# Shaping an antibody interface against a DUF2203 protein

The target was a DUF2203 domain-containing protein from Terriglobus. The site was largely helical, centred near the N-terminus and bordered by another helix and nearby loops.

Target sequence: MRTFTLPEAHTLLPVLDSLLQRAQAAATVATTRENALRGLSQAIFLSGGLRVDLPEVARIKAEHAAAISEAKDTLEEISSIGVEVHDLAAGLLEFPFQLEDEIVMLCWLQGDKNITQWHKAEAGWDERQPLDDRFTRGDRPQ

Starting antibody Fv: VH: QVQLVQSGAEVKKPGASVKVSCKAFGYTFTDYLSHWVRQAPGQGLEWVGWILARSGSTNYAQKFQGRVTMTRDTSISTAYMELSRLRSDDTAVYYCARSEIIRLALDIWGQGTMVTVSS VL: DIQMTQSPSSVSASVGDRVTIACRASESIDNLLNWYQQRPGKAPQLLIYAASSLQSGVPSRFSGSGSGTDFTLTINSLQPEDFATYYCQQTRTNEQTFGGGTKLEIK

Backbone model:
């Protein structure tokens, strides 16, 4: 399992924020296009198929598919770095961290300047604790 | 041999655009960030932004937001920087440089591309 | 944005001297500071990353120290090839920032 020191995780925050924003935007487009397709299907049904703008339907379907693909690819990029997305919409990320003889999760909320919390691997997001001196020992020359 | 090779010098008029290329050799292009840094004659270094080669995600310095576009072509391991609405104070050498994603140290630099903007 | 202030802006020294160059960040950047050397007419080259880690191939006479806001680059026993301009760079924030540079000249 890929683990991070606290400076490494801090270095990644701008990259991860950029990727998160891209995935979030793609997810929003996907939802918007899905709603538009549902609305068009309802309008076609109610009109008995009287008028259908095939080029517009094709464009919306293409944009929906592209957005789904972009969201998926971007989430896979985040995962390939070794970071876990706990909640995409809320921008909640977790970084595996080697704490002595166990791996724990550093917790970051999109928008925060620093990583300030952690939880045990078997615990949940709601069981986060503030960082303590054990998390900064790797930042100093040994 | 790891290296970055940039396109040749450009002379442009105010209001034009310039697009500089940066071809990567000897490493897996999609695993790294490609940065752009400029240096006006006699001046210091100024960071313009980066592009993540794999996804195409970008991060631009606020000064260039709206005028700079960074792209890449992963099939030829090449990064591009396009700067629009050029003005005379954009005259500089433009460097591409690479960094790891986890460590933003610019460990390999291109040779630089002189862009001159003059009437 | 984080501002990086380098001092001095220039320094004259002789071969064999020890030179210290300072870089100060306007707010804490942890150890996320790099040092670069730029010889006249050449692209910059990475010397030090993470405040104190020596890049592969860089001579051991170069060393870096500091954390938080105050950082130094030290060159022990200057060599003729060390006369160049030196830049620090912070990478803690989205907008990366270089210091203004320190020109090291032969006396």
């Amino acid at each position: 399992m890929r683990t991070f020191t606290l400076p490494e995780a801090h270095t990644l925050l701008p990259v991860l924020d950029s990727l998160l924003q891209r995935a979030q935007a793609a997810a929003t487009v996907a939802t918007t296009r899905e709603n538009a397709l549902r609305g068009l299907s309802q309008a076609i049904f109610l009109s008995g198929g009287l008028r259908v703008d095939l080029p517009e339907v094709a464009r919306i379907k293409a944009e929906h598919a592209a957005a789904i693909s972009e969201a998926k690819d971007t989430l896979e990029e985040i995962s390939s770095i070794g970071v876990e997305v706990h909640d995409l919409a809320a921008g909640l990320l977790e970084f595996p961290f080697q704490l002595e003889d166990e791996i724990v999760m550093l917790c970051w909320l999109q928008g925060d300047k620093n990583i300030t919390q952690w939880h045990k691997a078997e615990a949940g997001w709601d069981e986060r604790q503030p960082l303590d001196d054990r998390f900064t020992r790797g930042d100093r020359p040994q | 041999q790891v290296q970055l090779v940039q396109s040749g010098a450009e002379v442009k008029k105010p209001g034009a655009s310039v697009k500089v290329s940066c071809k990567a050799f000897g490493y897996t292009f999609t695993d790294y960030l490609s940065h752009w840094v400029r240096q006006a004659p006699g001046q210091g270094l100024e960071w313009v932004g980066w592009i993540l080669a794999r996804s195409g995600s970008t991060n631009y310095a606020q000064k260039f937001q709206g005028r700079v576009t960074m792209t890449r072509d992963t099939s030829i391991s090449t990064a591009y920087m396009e700067l629009s609405r050029l003005r005379s104070d954009d005259t500089a050498v433009y460097y591409c440089a690479r960094s790891e994603i986890i460590r933003l140290a610019l460990d390999i630099w291109g040779q630089g591309t002189m862009v001159t903007v003059s009437s | 944005d984080i501002q990086m202030t380098q001092s001095p802006s220039s320094v004259s020294a002789s071969v064999g001297d020890r030179v210290t160059i300072a870089c100060r960040a306007s707010e804490s950047i942890d150890n996320l500071l790099n040092w670069y050397q730029q010889r006249p007419g050449k692209a910059p080259q990475l010397l030090i990353y993470a405040a104190s880690s020596l890049q592969s191939g860089v001579p051991s006479r170069f060393s870096g120290s500091g954390s938080g806001t105050d950082f130094t680059l030290t060159i022990n026993s200057l060599q003729p090839e060390d006369f160049a301009t030196y830049y620090c760079q912070q990478t803690r924030t989205n907008e990366q920032t270089f210091g203004g540079g320190t020109k090291l000249e032969i006396k």

Nothing here was measured, and every structure and outcome is a computed prediction. Binder residues carry H: for the heavy chain or L: for the light chain, and are numbered sequentially along each. Unprefixed residues belong to the target. Each trial was compared with the working design, the best variant up to that point.

## 1. L:Asp30Ala

L:Asp30Ala, in CDR-L1, was predicted to be damaging. The aspartate had only grazed the target's His10, and the alanine variant could not be placed reliably, so the contacts did not explain the result.

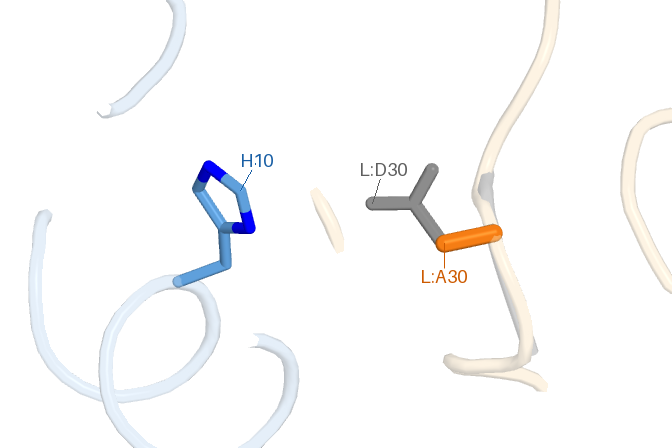
L:Asp30Ala near His10, with the old side chain gray, the new one orange and target residues blue, as in all close-ups. Dashes in these pictures mark polar contacts in a single prediction; only those that persist from model to model count as bonds in the text.

## 2. L:Asn94Val

Predicted binding was weaker with L:Asn94Val in CDR-L3. The asparagine had rested against Pro14. Valine is less polar and branches closer to the backbone, but with no dependable model of its complex, neither property could be blamed.

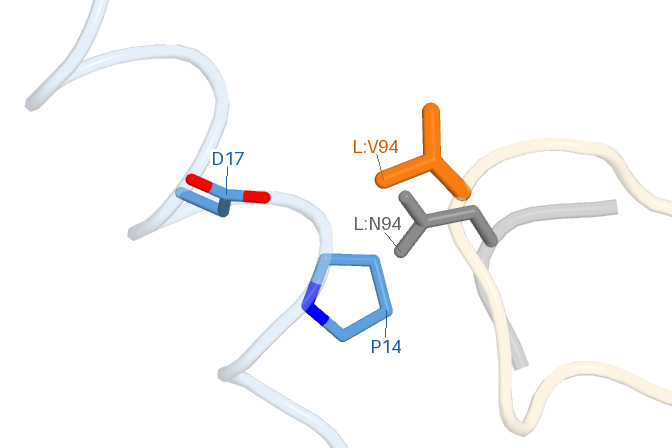
L:Asn94Val with target residues Pro14 and Asp17.

## 3. H:Trp50Leu

H:Trp50Leu, in CDR-H2, gave a poorer predicted binder. Tryptophan had packed against Val15, whereas the variant's position on the target was uncertain. Leucine may have been too small to replace the broad indole ring.

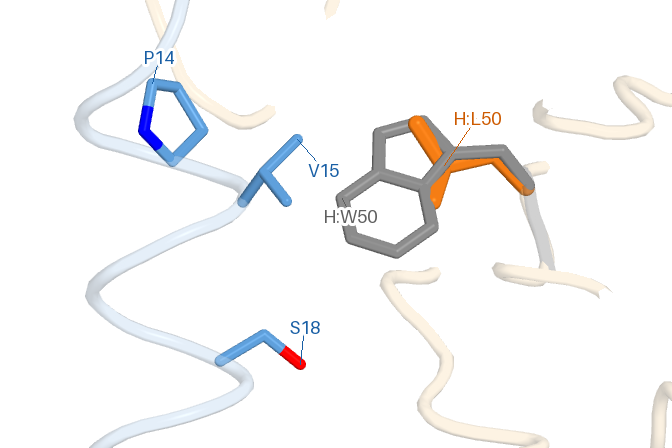
H:Trp50Leu laid onto the earlier design's pose, with Pro14, Val15 and Ser18.

## 4. H:Ser55Arg

The CDR-H2 substitution H:Ser55Arg was computed to be unfavorable. The serine's backbone had hydrogen-bonded to Arg22, and no trustworthy arrangement emerged for the variant. A long, positive side chain may have fitted poorly so near a target arginine.

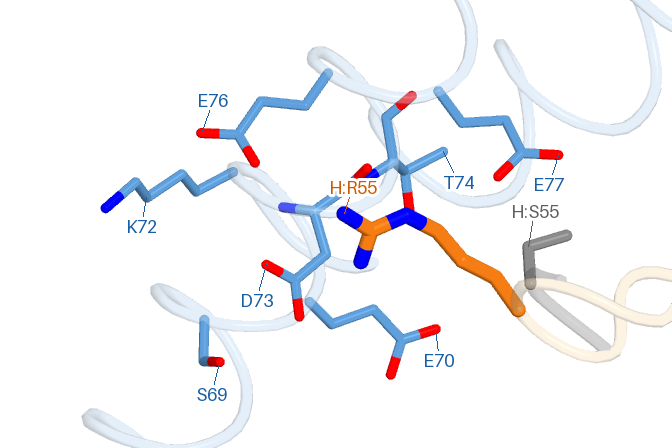
H:Ser55Arg laid onto the earlier design's pose, with target residues including Asp73, Glu76 and Glu77.

## 5. L:Asp30Glu

L:Asp30Glu was predicted to be highly advantageous. Where aspartate had scarcely reached His10, glutamate hydrogen-bonded to it and packed against both it and Pro7. The extra methylene probably supplied reach while preserving the charge. Elsewhere, H:Leu33 gained contact with Val15, and H:Trp50 with Pro14. This variant became the working design.

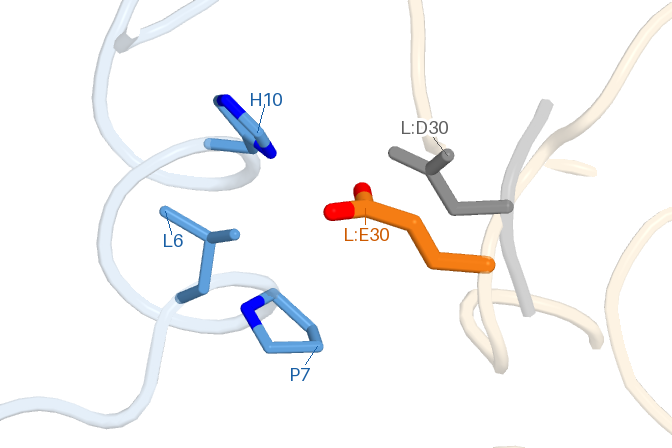
L:Asp30Glu with target residues Leu6, Pro7 and His10.

## 6. L:Leu32Tyr

With L:Leu32Tyr in CDR-L1, predicted binding was much weaker. Leucine had lain against Pro7, a natural partner for an aliphatic side chain. The aromatic ring may have crowded this spot, although the complex was too uncertain to show it.

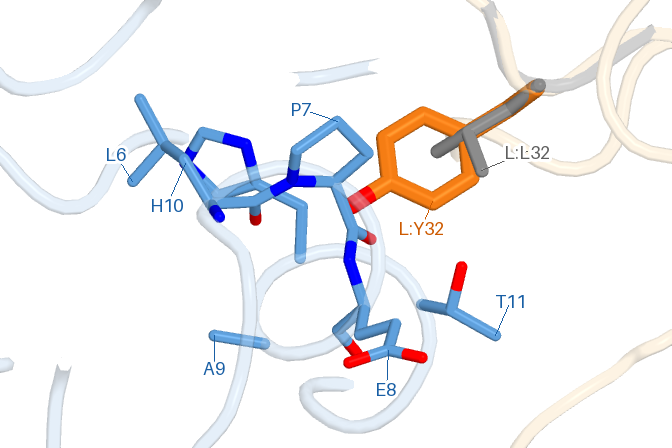
L:Leu32Tyr laid onto the earlier design's pose, beside target residues Leu6 through Thr11.

## 7. H:Ile102Val

H:Ile102Val, in CDR-H3, was predicted to be harmful. Isoleucine had spanned Phe4, Glu8 and Leu12, but valine reached only Leu12. Removing a methyl group apparently left this largely hydrophobic patch underfilled.

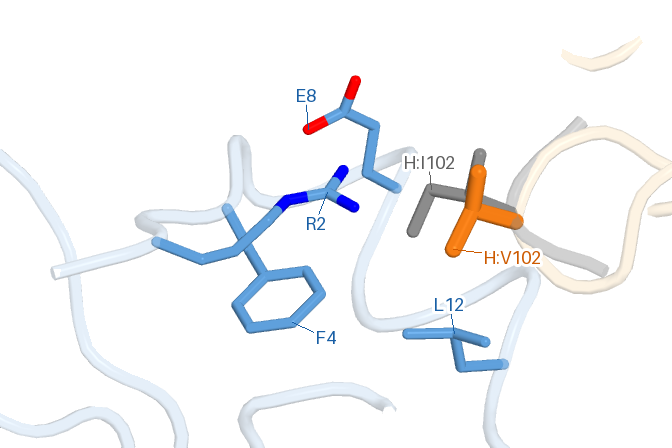
H:Ile102Val with target residues Arg2, Phe4, Glu8 and Leu12.

## 8. H:Leu104Gln

H:Leu104Gln, also in CDR-H3, produced a far better predicted binder. Leucine had simply leaned on Thr11, whereas the glutamine amide hydrogen-bonded to that residue's backbone. The light chain engaged Thr11 too, through new packing by L:Leu32 and a hydrogen bond from the backbone of L:Thr91. Meanwhile H:Ile101 exchanged Val15 for Ile81.

The benefit plausibly came from both chains fitting around Thr11, whose hydroxyl, methyl and backbone groups offer a mix of polar and nonpolar contacts. The substitution was carried forward.

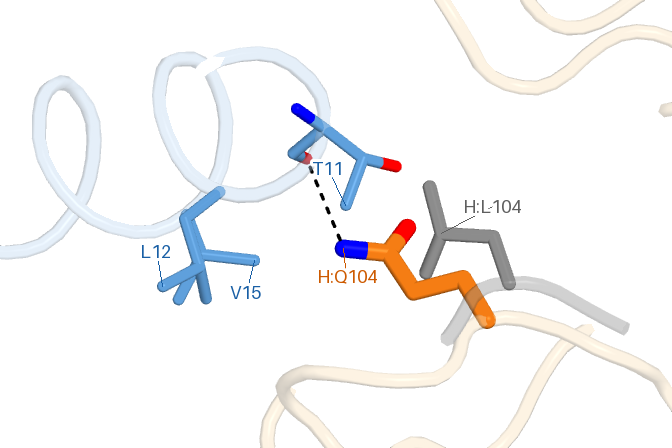
H:Leu104Gln with target residues Thr11, Leu12 and Val15.

## 9. L:Glu30Asp

The reversion L:Glu30Asp was computed to be unfavorable. Aspartate kept a hydrogen bond to His10 but lost the packing against Pro7 and His10, and H:Ile101 moved from Ile81 back to Val15. Glutamate had sat close to the similarly charged Asp139, yet its reach seemed to outweigh any repulsion.

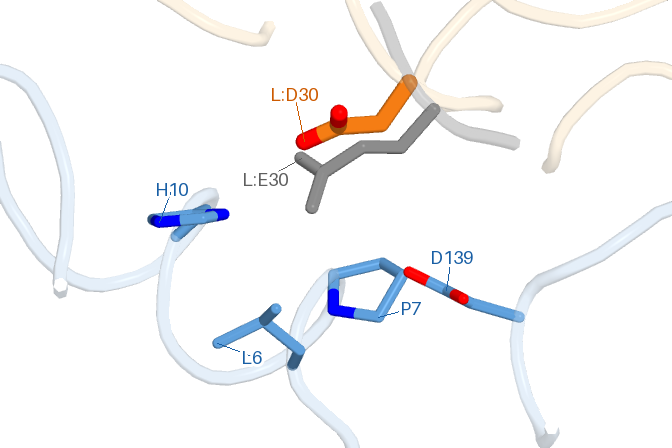
L:Glu30Asp with target residues Leu6, Pro7, His10 and Asp139.

## 10. L:Leu32His

L:Leu32His was predicted to be severely damaging. Leucine had packed against Pro7 and Thr11. Histidine still touched Pro7, and formed hydrogen bonds to its backbone and to Thr11. However, L:Glu30 lost Pro7, H:Ile102 lost Phe4, and H:Ile101 traded Ile81 for Val15.

Together with the tyrosine result, this suggested that a polar ring here disturbed the wider fit, at a cost that new hydrogen bonds did not repay.

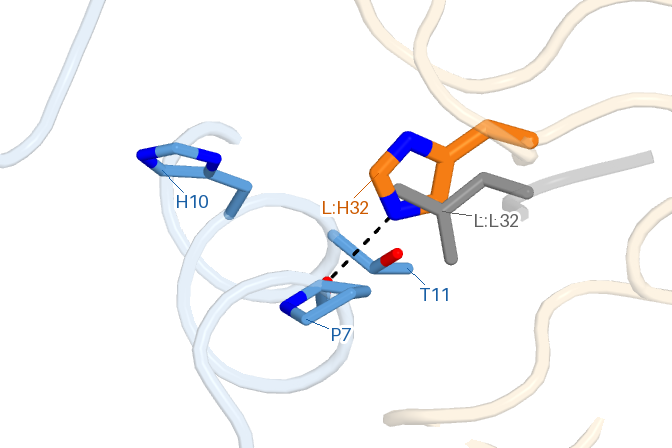
L:Leu32His with target residues Pro7, His10 and Thr11.

## 11. H:Gln104Tyr

The H:Gln104Tyr variant was a much poorer predicted binder. Tyrosine preserved the hydrogen bond to the Thr11 backbone and added packing against Thr11 and Val15. Yet the L:Leu32 packing and L:Thr91 backbone bond to Thr11 disappeared. Both had also been absent with H:Leu104, so glutamine's advantage may have lain in bonding to Thr11 while leaving room for the light chain.

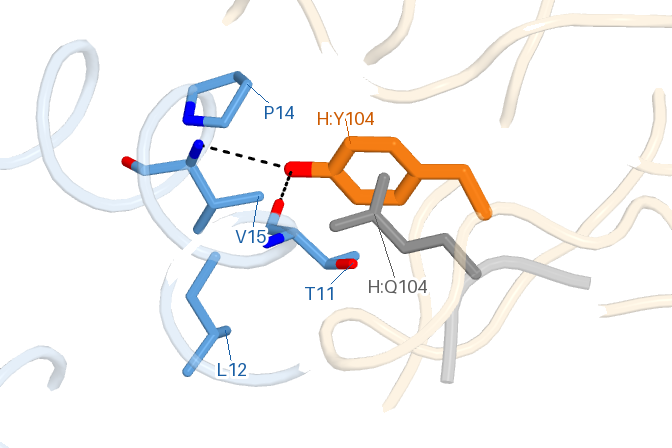
H:Gln104Tyr with target residues Thr11, Leu12, Pro14 and Val15.

## 12. L:Glu30Ile

Predicted binding became far weaker with L:Glu30Ile. Isoleucine packed against His10 but could not hydrogen-bond to it through its side chain, and it missed Pro7. The L:Thr91 backbone bond to Thr11 and the CDR-H3 contacts with Phe4 and Ile81 were lost too, despite new CDR-H3 packing against Thr11 and Val15. Taken with alanine and aspartate, this implied that the position needed both length and a polar tip.

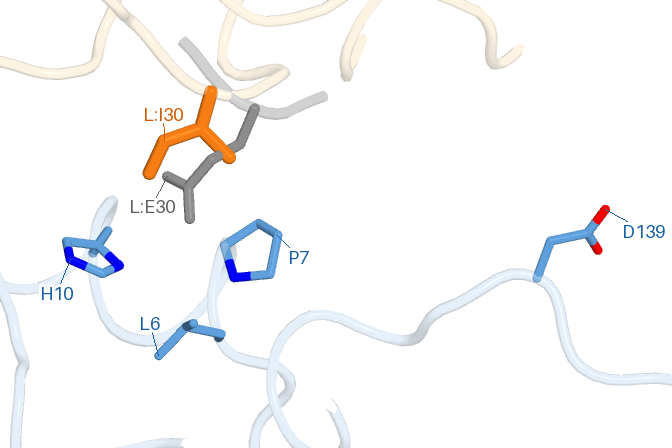
L:Glu30Ile with target residues Leu6, Pro7, His10 and Asp139.

## 13. H:Ser55Asn

H:Ser55Asn was predicted to be harmful. In the working design, serine hydrogen-bonded to Glu77 as well as holding Arg22 through its backbone. Asparagine retained the backbone bond and packed against Arg22, but gave up Glu77. H:Leu52 also lost Glu77, and H:Ile101 shifted from Ile81 to Val15. A small hydroxyl side chain seemed to suit this space better than either asparagine or arginine.

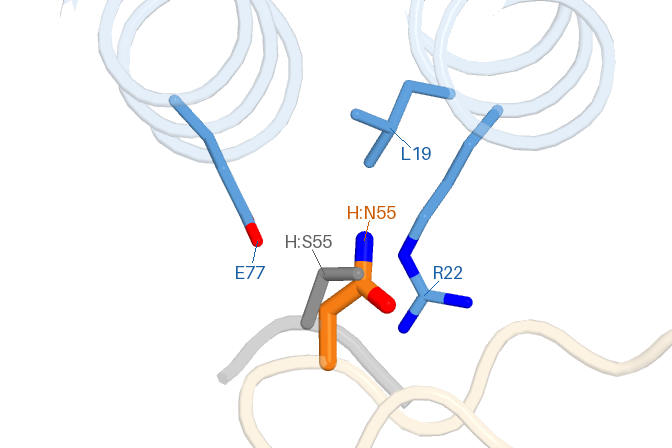
H:Ser55Asn with target residues Leu19, Arg22 and Glu77.

## 14. H:Ser57Val

H:Ser57Val, in CDR-H2, was computed to be favorable. Serine had touched only Ser18, while valine also met Leu19 and Arg22. Its methyl groups probably covered more of the helix face, where leucine and the aliphatic stem of arginine offer nonpolar surface. Valine joined the working design.

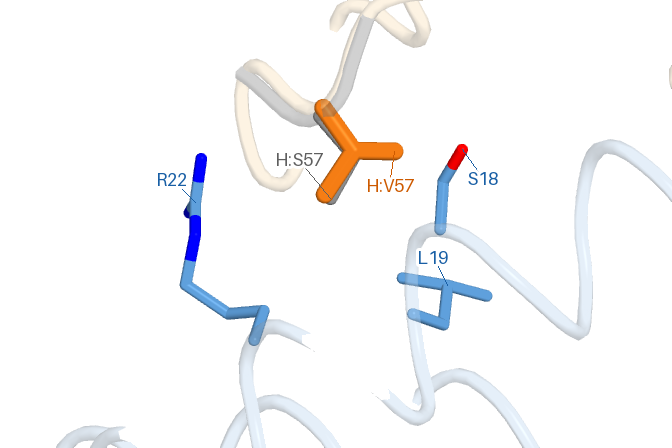
H:Ser57Val with target residues Ser18, Leu19 and Arg22.

## 15. L:Arg92Tyr

L:Arg92Tyr, in CDR-L3, was predicted to be tolerated, with essentially no change. Tyrosine kept arginine's packing against His10 and its hydrogen bond to Asn114, but lost the bond to the Lys113 backbone, which therefore appeared dispensable. The working design retained arginine.

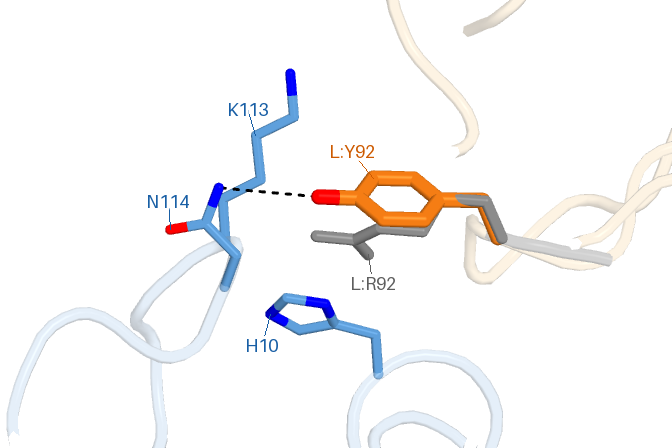
L:Arg92Tyr with target residues His10, Lys113 and Asn114.

## The resulting design

The best design combined L:Asp30Glu, H:Leu104Gln and H:Ser57Val. It was a far better predicted binder than the start, and its interface was modelled with confidence.

Final sequence: VH: QVQLVQSGAEVKKPGASVKVSCKAFGYTFTDYLSHWVRQAPGQGLEWVGWILARSGVTNYAQKFQGRVTMTRDTSISTAYMELSRLRSDDTAVYYCARSEIIRQALDIWGQGTMVTVSS VL: DIQMTQSPSSVSASVGDRVTIACRASESIENLLNWYQQRPGKAPQLLIYAASSLQSGVPSRFSGSGSGTDFTLTINSLQPEDFATYYCQQTRTNEQTFGGGTKLEIK

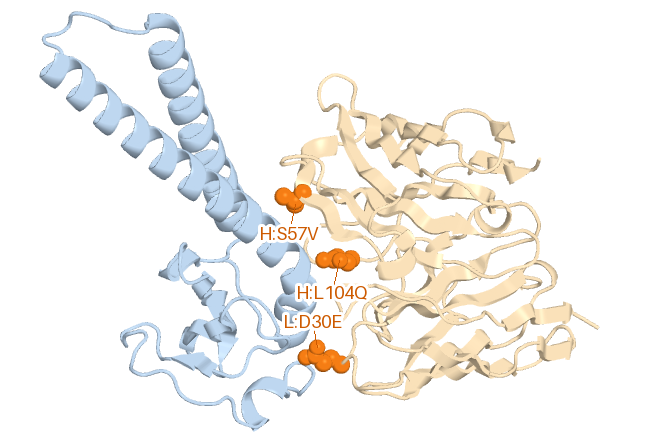
The whole final complex, with the target pale blue, the binder pale orange and side chains that differ from the start as orange spheres.

## What this target wants from a binder

The predictions favored a binder that followed the target's helical surface from Pro7 to Arg22 with both chains. Around Pro7, His10 and Thr11, they preferred the long, polar L:Glu30, the aliphatic L:Leu32 and the slender amide of H:Gln104, supported by hydrogen bonds from L:Thr91. Around Pro14 and Val15, they favored keeping the large ring of H:Trp50 and the small, polar L:Asn94.

Branched hydrophobic side chains suited the flanking patches, with H:Ile102 against Phe4, Leu12 and Ile81, and H:Val57 against Ser18, Leu19 and Arg22. The compact H:Ser55 linked Arg22 and Glu77, while L:Arg92 could give way to tyrosine.

The predictions argued against shrinking L:Glu30, H:Trp50 or H:Ile102, enlarging H:Ser55, or replacing L:Leu32 or H:Gln104 with the rings tried there. Added local contacts were no guarantee of stronger predicted binding when neighbouring residues lost their hold on the target.